# Minibinder design against a DUF6891 domain-containing protein

The starting design is a 63-residue minibinder set against a DUF6891 domain-containing protein from Mycobacteriaceae, of which the sequence here may be a single domain.

Target: MSNRGSETGGLAELKEELRLRLVAGFWDYDDLLQWASDSEVVRPADAAALLRSMWDERLAEQAAWTDTGDYGRLKDTFTQLQSEGILARMCFSCCVTCATSEIDHERTLHPDPPDWYRYREWAYTYFHEQDALRLGESPPQLVLGYSAFRAHPDLPEALVRASYDGDAAAADEVKERTDTMVGQRIVAVAESFGLTTYWSGSRHERIEAQIDQWRKPLPPRLAQEATRRRPAPRRWLGSLLKPRGGTS

Starting design: MDENFELLFEKEHRDETIEAYINKKSGFVYTRYADAPSPIFQLTFHVGITEEEIEKAKKEKKK

Backbone model:
Amino acid sequence: MSNRGSETGGLAELKEELRLRLVAGFWDYDDLLQWASDSEVVRPADAAALLRSMWDERLAEQAAWTDTGDYGRLKDTFTQLQSEGILARMCFSCCVTCATSEIDHERTLHPDPPDWYRYREWAYTYFHEQDALRLGESPPQLVLGYSAFRAHPDLPEALVRASYDGDAAAADEVKERTDTMVGQRIVAVAESFGLTTYWSGSRHERIEAQIDQWRKPLPPRLAQEATRRRPAPRRWLGSLLKPRGGTS
Amino acid sequence: MDENFELLFEKEHRDETIEAYINKKSGFVYTRYADAPSPIFQLTFHVGITEEEIEKAKKEKKK
Repeated sequence: MSNRGSETGGLAELKEELRLRLVAGFWDYDDLLQWASDSEVVRPADAAALLRSMWDERLAEQAAWTDTGDYGRLKDTFTQLQSEGILARMCFSCCVTCATSEIDHERTLHPDPPDWYRYREWAYTYFHEQDALRLGESPPQLVLGYSAFRAHPDLPEALVRASYDGDAAAADEVKERTDTMVGQRIVAVAESFGLTTYWSGSRHERIEAQIDQWRKPLPPRLAQEATRRRPAPRRWLGSLLKPRGGTS
Repeated sequence: MDENFELLFEKEHRDETIEAYINKKSGFVYTRYADAPSPIFQLTFHVGITEEEIEKAKKEKKK
């Protein structure tokens, strides 16, 4: 009885994983088709038929939407945070380690930087691909990671100098206050756009955003729709969506 | 780099070199890109380097 569950569960497992990705809305059809076709749990034709059916069902749901719900509120939140020098990225990288190794390259050079810092962005927030999949839970879950590239600009210069001079208590305080102030700003901006957030105030805990309706439109189908409308194609980072190289 | 800091390690990151410095008195770790024009930078442990790399380098320095 238990062994038959693994074989009969293969298509059901693939269906659930496709559902999570369709709800999140960050992967296009051709990327999901490639991923599902390379699955070893079902035949490629069965995976493709399943994806086609589920994609079309999601598009029908999407056509009935009158707004973008909490996706739109988060998008506006992230736009405002960007304008304040807080890098904000959705579905960024595969995990925390990858995100922190990649997000510093998202910074832009300040056109007239102070001597000590050449970038516009001093802090960041993101959720990664594994976080995005939790948008398909009941209820949906979304947590934001955050931190800073440098001491918060409003911290007293004497405190920051003491930390660099080797005062361990000052170094701890600079880090503690900087991360806390970043988190406080994320909460304030998110709530100003109508999101409810939950956060302990601890820099060691991520910020939860309450999501009731995640209405992110699916990306257009790759190439044929985009080419006819002449928009630039987008590239997504993620192990499941990496372009297949024919000549590696 | 300031006398308070010791180079802990460096690594290639994409097309650039990241230098990880430890404050000799506090033990706090900071990073900079090798071509940065100013001494002041602050990256968290979550950007460009890992906790494992830091701990490995700290152990090698104690020897």

The binder meets the target with its strands and loops. Its Phe5 and Tyr30 rest on target Tyr164, and its Phe28 on target Ala171. Binder His13, Arg14 and Tyr33 gather around target His105, while binder Asp35 forms a salt bridge with target Arg118. All structures and binding changes here are computer predictions, not laboratory measurements.

## Arg14→Lys/Ser26→Ala/Asp35→Glu

Arg14→Lys/Ser26→Ala/Asp35→Glu is predicted to be very harmful. In the starting design, these loop residues hydrogen-bond to target His105, lie against target Gly166 and Ala168, and pair with target Arg118, respectively. The variant cannot be placed reliably. Charges are preserved, so side-chain length or hydrogen-bonding geometry may matter.

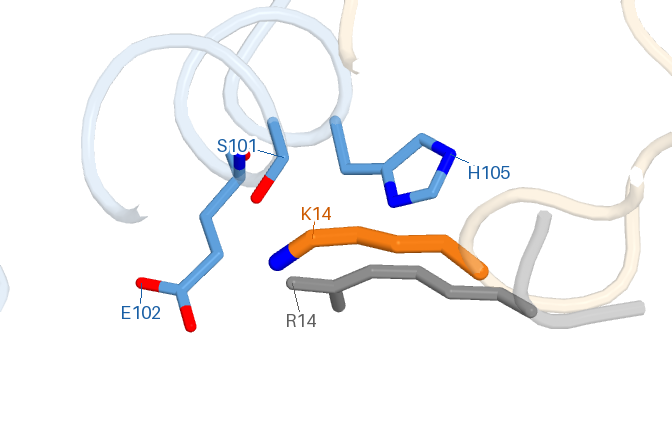
Arg14→Lys, overlaid on the earlier pose near target Ser101, Glu102 and His105, with the old side chain gray, the new one orange and target residues blue. Dashes in these pictures mark polar contacts in a single prediction; the text counts only contacts that most of the models share.

## Asn23→His/His46→Gly

Asn23→His/His46→Gly falls far behind the starting design in the prediction. Asn23, on the second strand, hydrogen-bonds to the backbone of target Tyr164, whereas loop residue His46 has no consistent partner. No dependable binding position emerges, and neither mutation can be singled out.

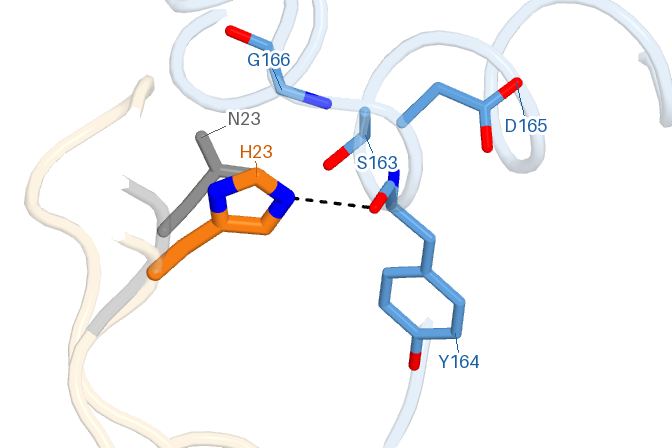
Asn23→His beside target Ser163, Tyr164, Asp165 and Gly166.

## Pro39→Ala/His46→Gly/Glu53→Leu

With Pro39→Ala/His46→Gly/Glu53→Leu, the predicted effect is strongly positive, and this becomes the best design so far. None of the old residues holds a lasting contact. Now Ala39 grazes target Tyr164 and Gly46 grazes target Thr100, while Leu53, in the helix, stays clear.

The binder also shifts. Its His13 trades a hydrogen bond to target Ser101 for one to target Tyr119, and its Arg14 bonds to the backbone of target His105. Removing a proline and adding a glycine may free the loop to settle differently, though no mutation is isolated.

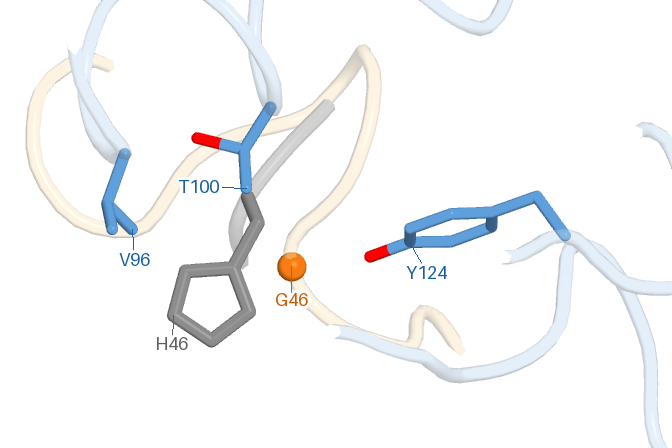
His46→Gly beside target Val96, Thr100 and Tyr124.

## Asn4→Leu/Leu7→Ile

The Asn4→Leu/Leu7→Ile variant is expected to be a much weaker binder than the best design so far. Loop residue Asn4 only brushes target Asp165, while leucine presses against it, an unrewarding match of hydrocarbon and charge. Position 7, on the first strand, makes no regular contact either way. The binder moves and loses the newly gained hydrogen bonds of His13 and Arg14, which may explain the drop.

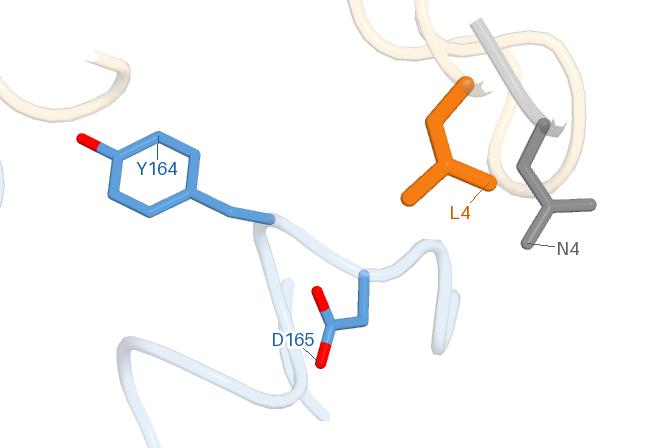
Asn4→Leu beside target Tyr164 and Asp165.

## Leu8→Val/Asn23→Gln

Leu8→Val/Asn23→Gln comes out far behind in the prediction, with its placement uncertain. Glutamine's longer reach could spoil Asn23's hydrogen bond to the backbone of target Tyr164. Leu8, on the first strand, has no stable target contact, so any cost there is probably indirect.

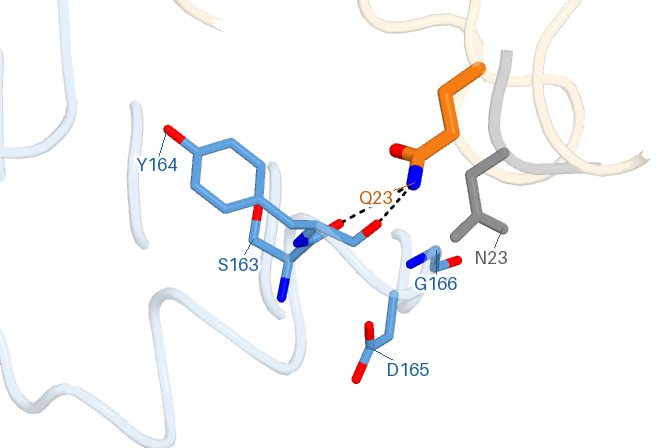
Asn23→Gln near target Ser163, Tyr164, Asp165 and Gly166.

## Phe45→Tyr/Glu52→Arg

The predicted effect of Phe45→Tyr/Glu52→Arg is sharply negative. Loop residue Phe45 nestles among target Ala148, Arg150, Ala151, Lys175 and Thr178, while helix residue Glu52 just reaches target Thr97. The variant's position is unresolved. Tyrosine's hydroxyl may not fit the pocket, but the charge reversal could also contribute.

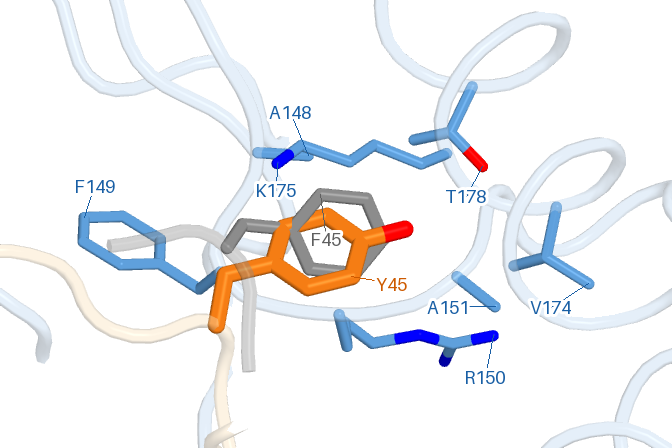
Phe45→Tyr among target Ala148, Arg150, Ala151, Lys175 and Thr178.

## Asn23→His/Thr31→Gln

Asn23→His/Thr31→Gln is predicted to be helpful and is carried forward as the best design so far. His23 keeps the hydrogen bond to the backbone of target Tyr164, adds one to target Gly166 and lies against that glycine. A flat, polar ring plausibly suits such exposed backbone. On the third strand, Gln31 lightly touches target Phe149, where threonine had no lasting contact.

Elsewhere, binder Asp2 gains a hydrogen bond to target Tyr164 and binder Lys11 a salt bridge with target Asp104, while binder Ser38 loses its bond to target Asp115. His23 with Gly46 fared badly earlier, so their value seems to depend on the accompanying mutations.

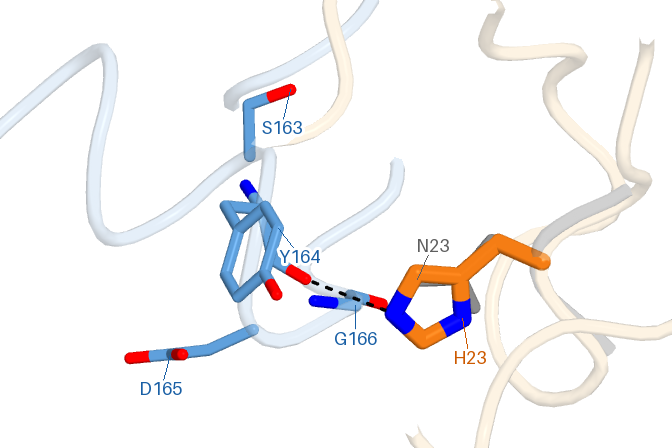
Asn23→His next to target Ser163, Tyr164, Asp165 and Gly166.

## Asp2→Asn/Ile40→Met

Asp2→Asn/Ile40→Met comes out behind the new best design in the prediction. Both loop positions let go of target Tyr164: Asn2 lacks the aspartate's hydrogen bond, and Met40 leans on target Trp116 instead. Binder Phe5 and His23 lose their contacts with that tyrosine too, and the Lys11 salt bridge disappears. Binder Gln42 gains contacts with both aromatic residues, apparently too little to compensate.

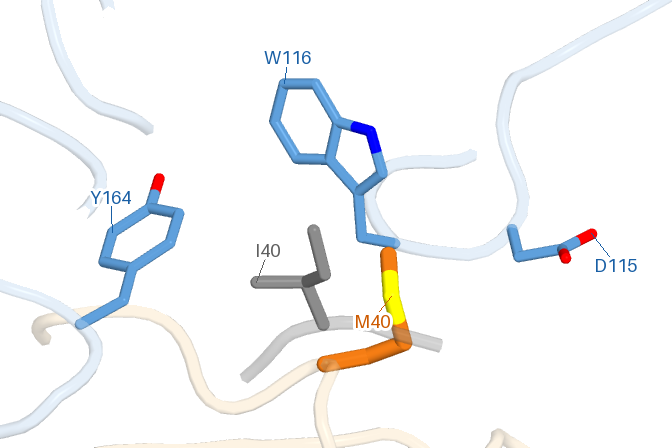
Ile40→Met near target Asp115, Trp116 and Tyr164.

## Asp2→Asn/Arg14→Ala/Ser26→Asp

Asp2→Asn/Arg14→Ala/Ser26→Asp is expected to bind far more weakly. Asn2 again misses target Tyr164. Alanine cannot replace Arg14's hydrogen bonds to the backbone of target His105 and Arg107, and merely skims target Tyr119. Asp26 still lies on target Gly166 and Ala168, but brings negative charge near target Asp167. Binder His13 and Tyr30 lose hydrogen bonds as well, so the damage may be cumulative.

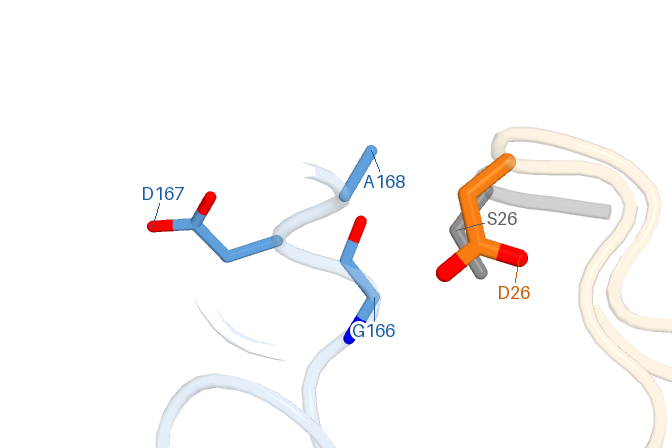
Ser26→Asp beside target Gly166, Asp167 and Ala168.

## Glu16→Arg/Tyr33→Arg/Leu43→Gln

For Glu16→Arg/Tyr33→Arg/Leu43→Gln, the prediction is a steep decline, with no trustworthy placement. In the best design so far, strand residue Glu16 pairs with target Arg118 and hydrogen-bonds to target Tyr119. Strand residue Tyr33 lies along target Trp116, Tyr117 and Arg118, so both new arginines could be repelled by Arg118. Glutamine also puts a polar group where loop residue Leu43 covers target Ala171, Val174 and Lys175.

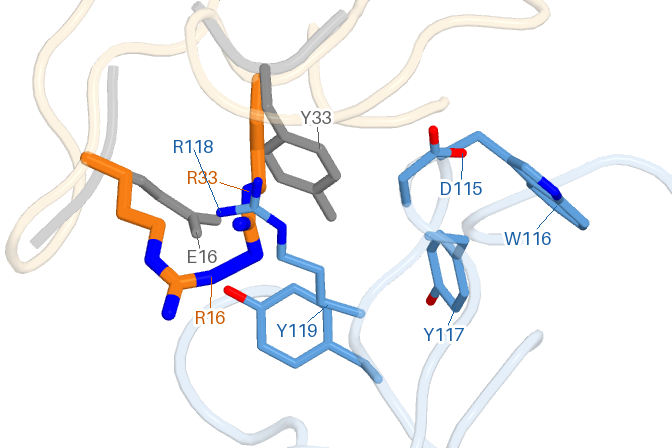
Tyr33→Arg and Glu16→Arg, overlaid on the earlier pose near target Trp116, Tyr117, Arg118 and Tyr119.

## Leu43→Met/Phe45→Leu

Leu43→Met/Phe45→Leu is predicted to be highly harmful. The original pair sits against the target helix bearing Lys175, and the variant has no clear binding position. Both replacements are hydrophobic, which suggests that shape matters too: leucine may underfill the space of Phe45's ring, and methionine is more flexible than Leu43.

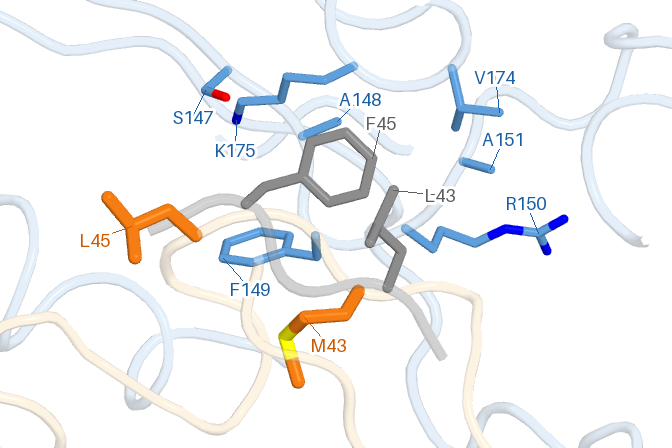
Phe45→Leu and Leu43→Met near target Ala148, Arg150, Ala151, Val174 and Lys175.

## Lys25→Leu/Tyr30→Ser/Glu52→Leu

Lys25→Leu/Tyr30→Ser/Glu52→Leu has a large negative predicted effect, and its placement is unreliable. Loop residue Lys25 rests on target Gly166, and Glu52 is marginal at target Thr97. Tyr30, on the third strand, hydrogen-bonds to target Ser163 and sits against target Tyr164. Serine keeps a hydroxyl but lacks the ring and reach, making it a plausible cause.

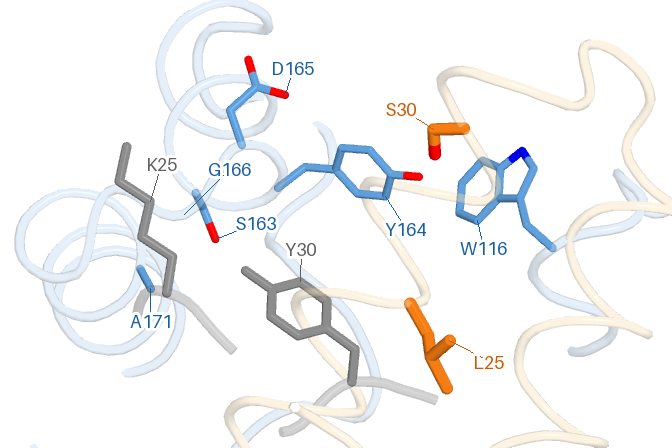
Tyr30→Ser and Lys25→Leu, overlaid on the earlier pose near target Ser163, Tyr164 and Gly166.

## Glu16→Arg/Phe45→Tyr

The Glu16→Arg/Phe45→Tyr variant is expected to be a far weaker binder, again without a settled position. It reverses the charge facing target Arg118 and adds a hydroxyl to the ring beside target Ala148. Both mutations appeared in earlier poor variants, but neither is tested alone.

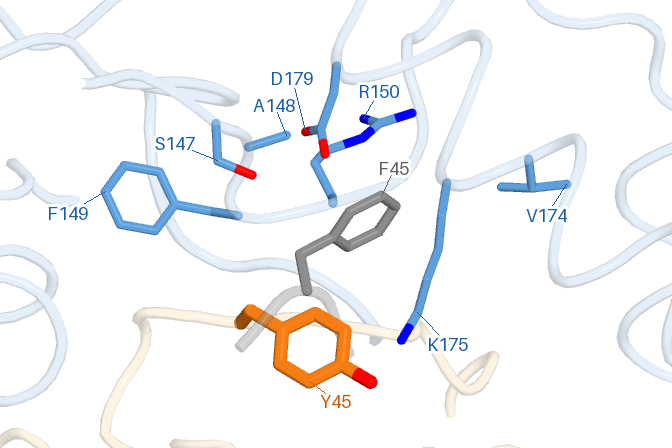
Phe45→Tyr, overlaid on the earlier pose near target Ala148, Phe149, Arg150 and Lys175.

## Asp35→Thr/Gln42→Phe

Asp35→Thr/Gln42→Phe trails by a wide margin in the prediction, and where it sits is unclear. Neutral threonine cannot keep Asp35's salt bridge with target Arg118. Loop residue Gln42 lies against target Trp116, where a rigid phenyl ring may be hard to accommodate.

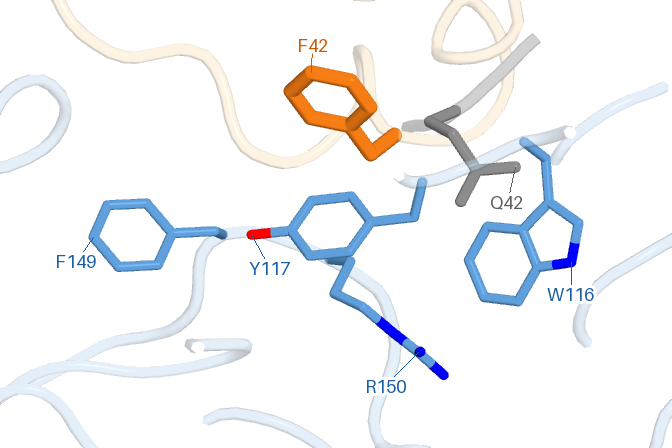
Gln42→Phe near target Trp116, Tyr117, Phe149 and Arg150.

## Phe28→Ile/Tyr33→Pro/Thr44→His

Phe28→Ile/Tyr33→Pro/Thr44→His is predicted to do severe harm, leaving no credible placement. Strand residue Phe28 spreads across target Ala168, Ala171, Asp172 and Lys175, a surface isoleucine would probably cover less well. Proline removes Tyr33's ring and may distort the third strand. Loop residue Thr44 bonds to target Lys175 through its backbone, so histidine's role is less clear.

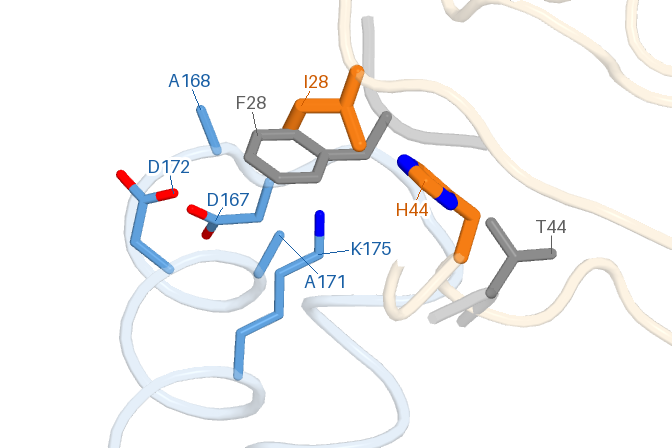
Phe28→Ile and Thr44→His near target Ala168, Ala171, Asp172 and Lys175.

## The final design and what the target wants

The best design overall carries Asn23→His/Thr31→Gln/Pro39→Ala/His46→Gly/Glu53→Leu. It comes out far ahead of the start in the prediction, with a confidently modelled interface.

Final design: MDENFELLFEKEHRDETIEAYIHKKSGFVYQRYADAPSAIFQLTFGVGITEELIEKAKKEKKK

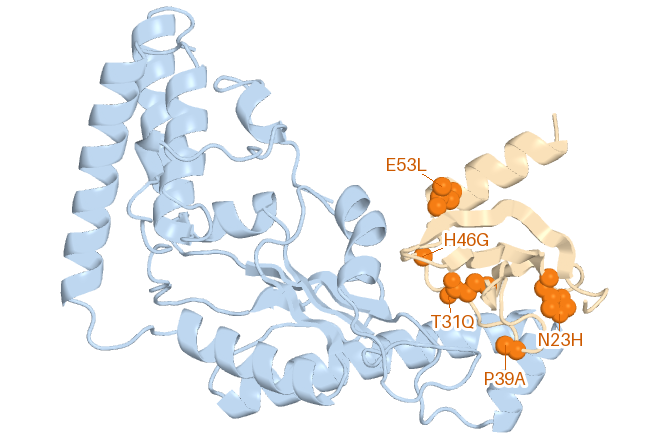
The final complex, with the target pale blue, the binder pale orange and side chains that differ from the start as orange spheres.

Because mutations always came in groups, preferences at single positions are inferences. The predictions favor well-fitted hydrophobic side chains at binder Phe28, Leu43 and Phe45, along the target helix from Ala168 to Thr178. Around target Tyr164, they favor packing from binder Phe5, Tyr30, Ile40 and Phe41, with hydrogen bonds from Asp2 and His23.

At target Arg118, they favor the binder's acidic Glu16 and Asp35 and aromatic Tyr33. Near target Asp104 and His105, they favor basic or hydrogen-bonding side chains at binder Lys11, His13 and Arg14. Small residues at binder positions 39 and 46 accompany the largest predicted gain.

The predictions argue against positive charge facing target Arg118, shrinking the binder's aromatic contacts, and adding polarity at binder positions 43 and 45. Even conservative swaps at this interface deserve caution.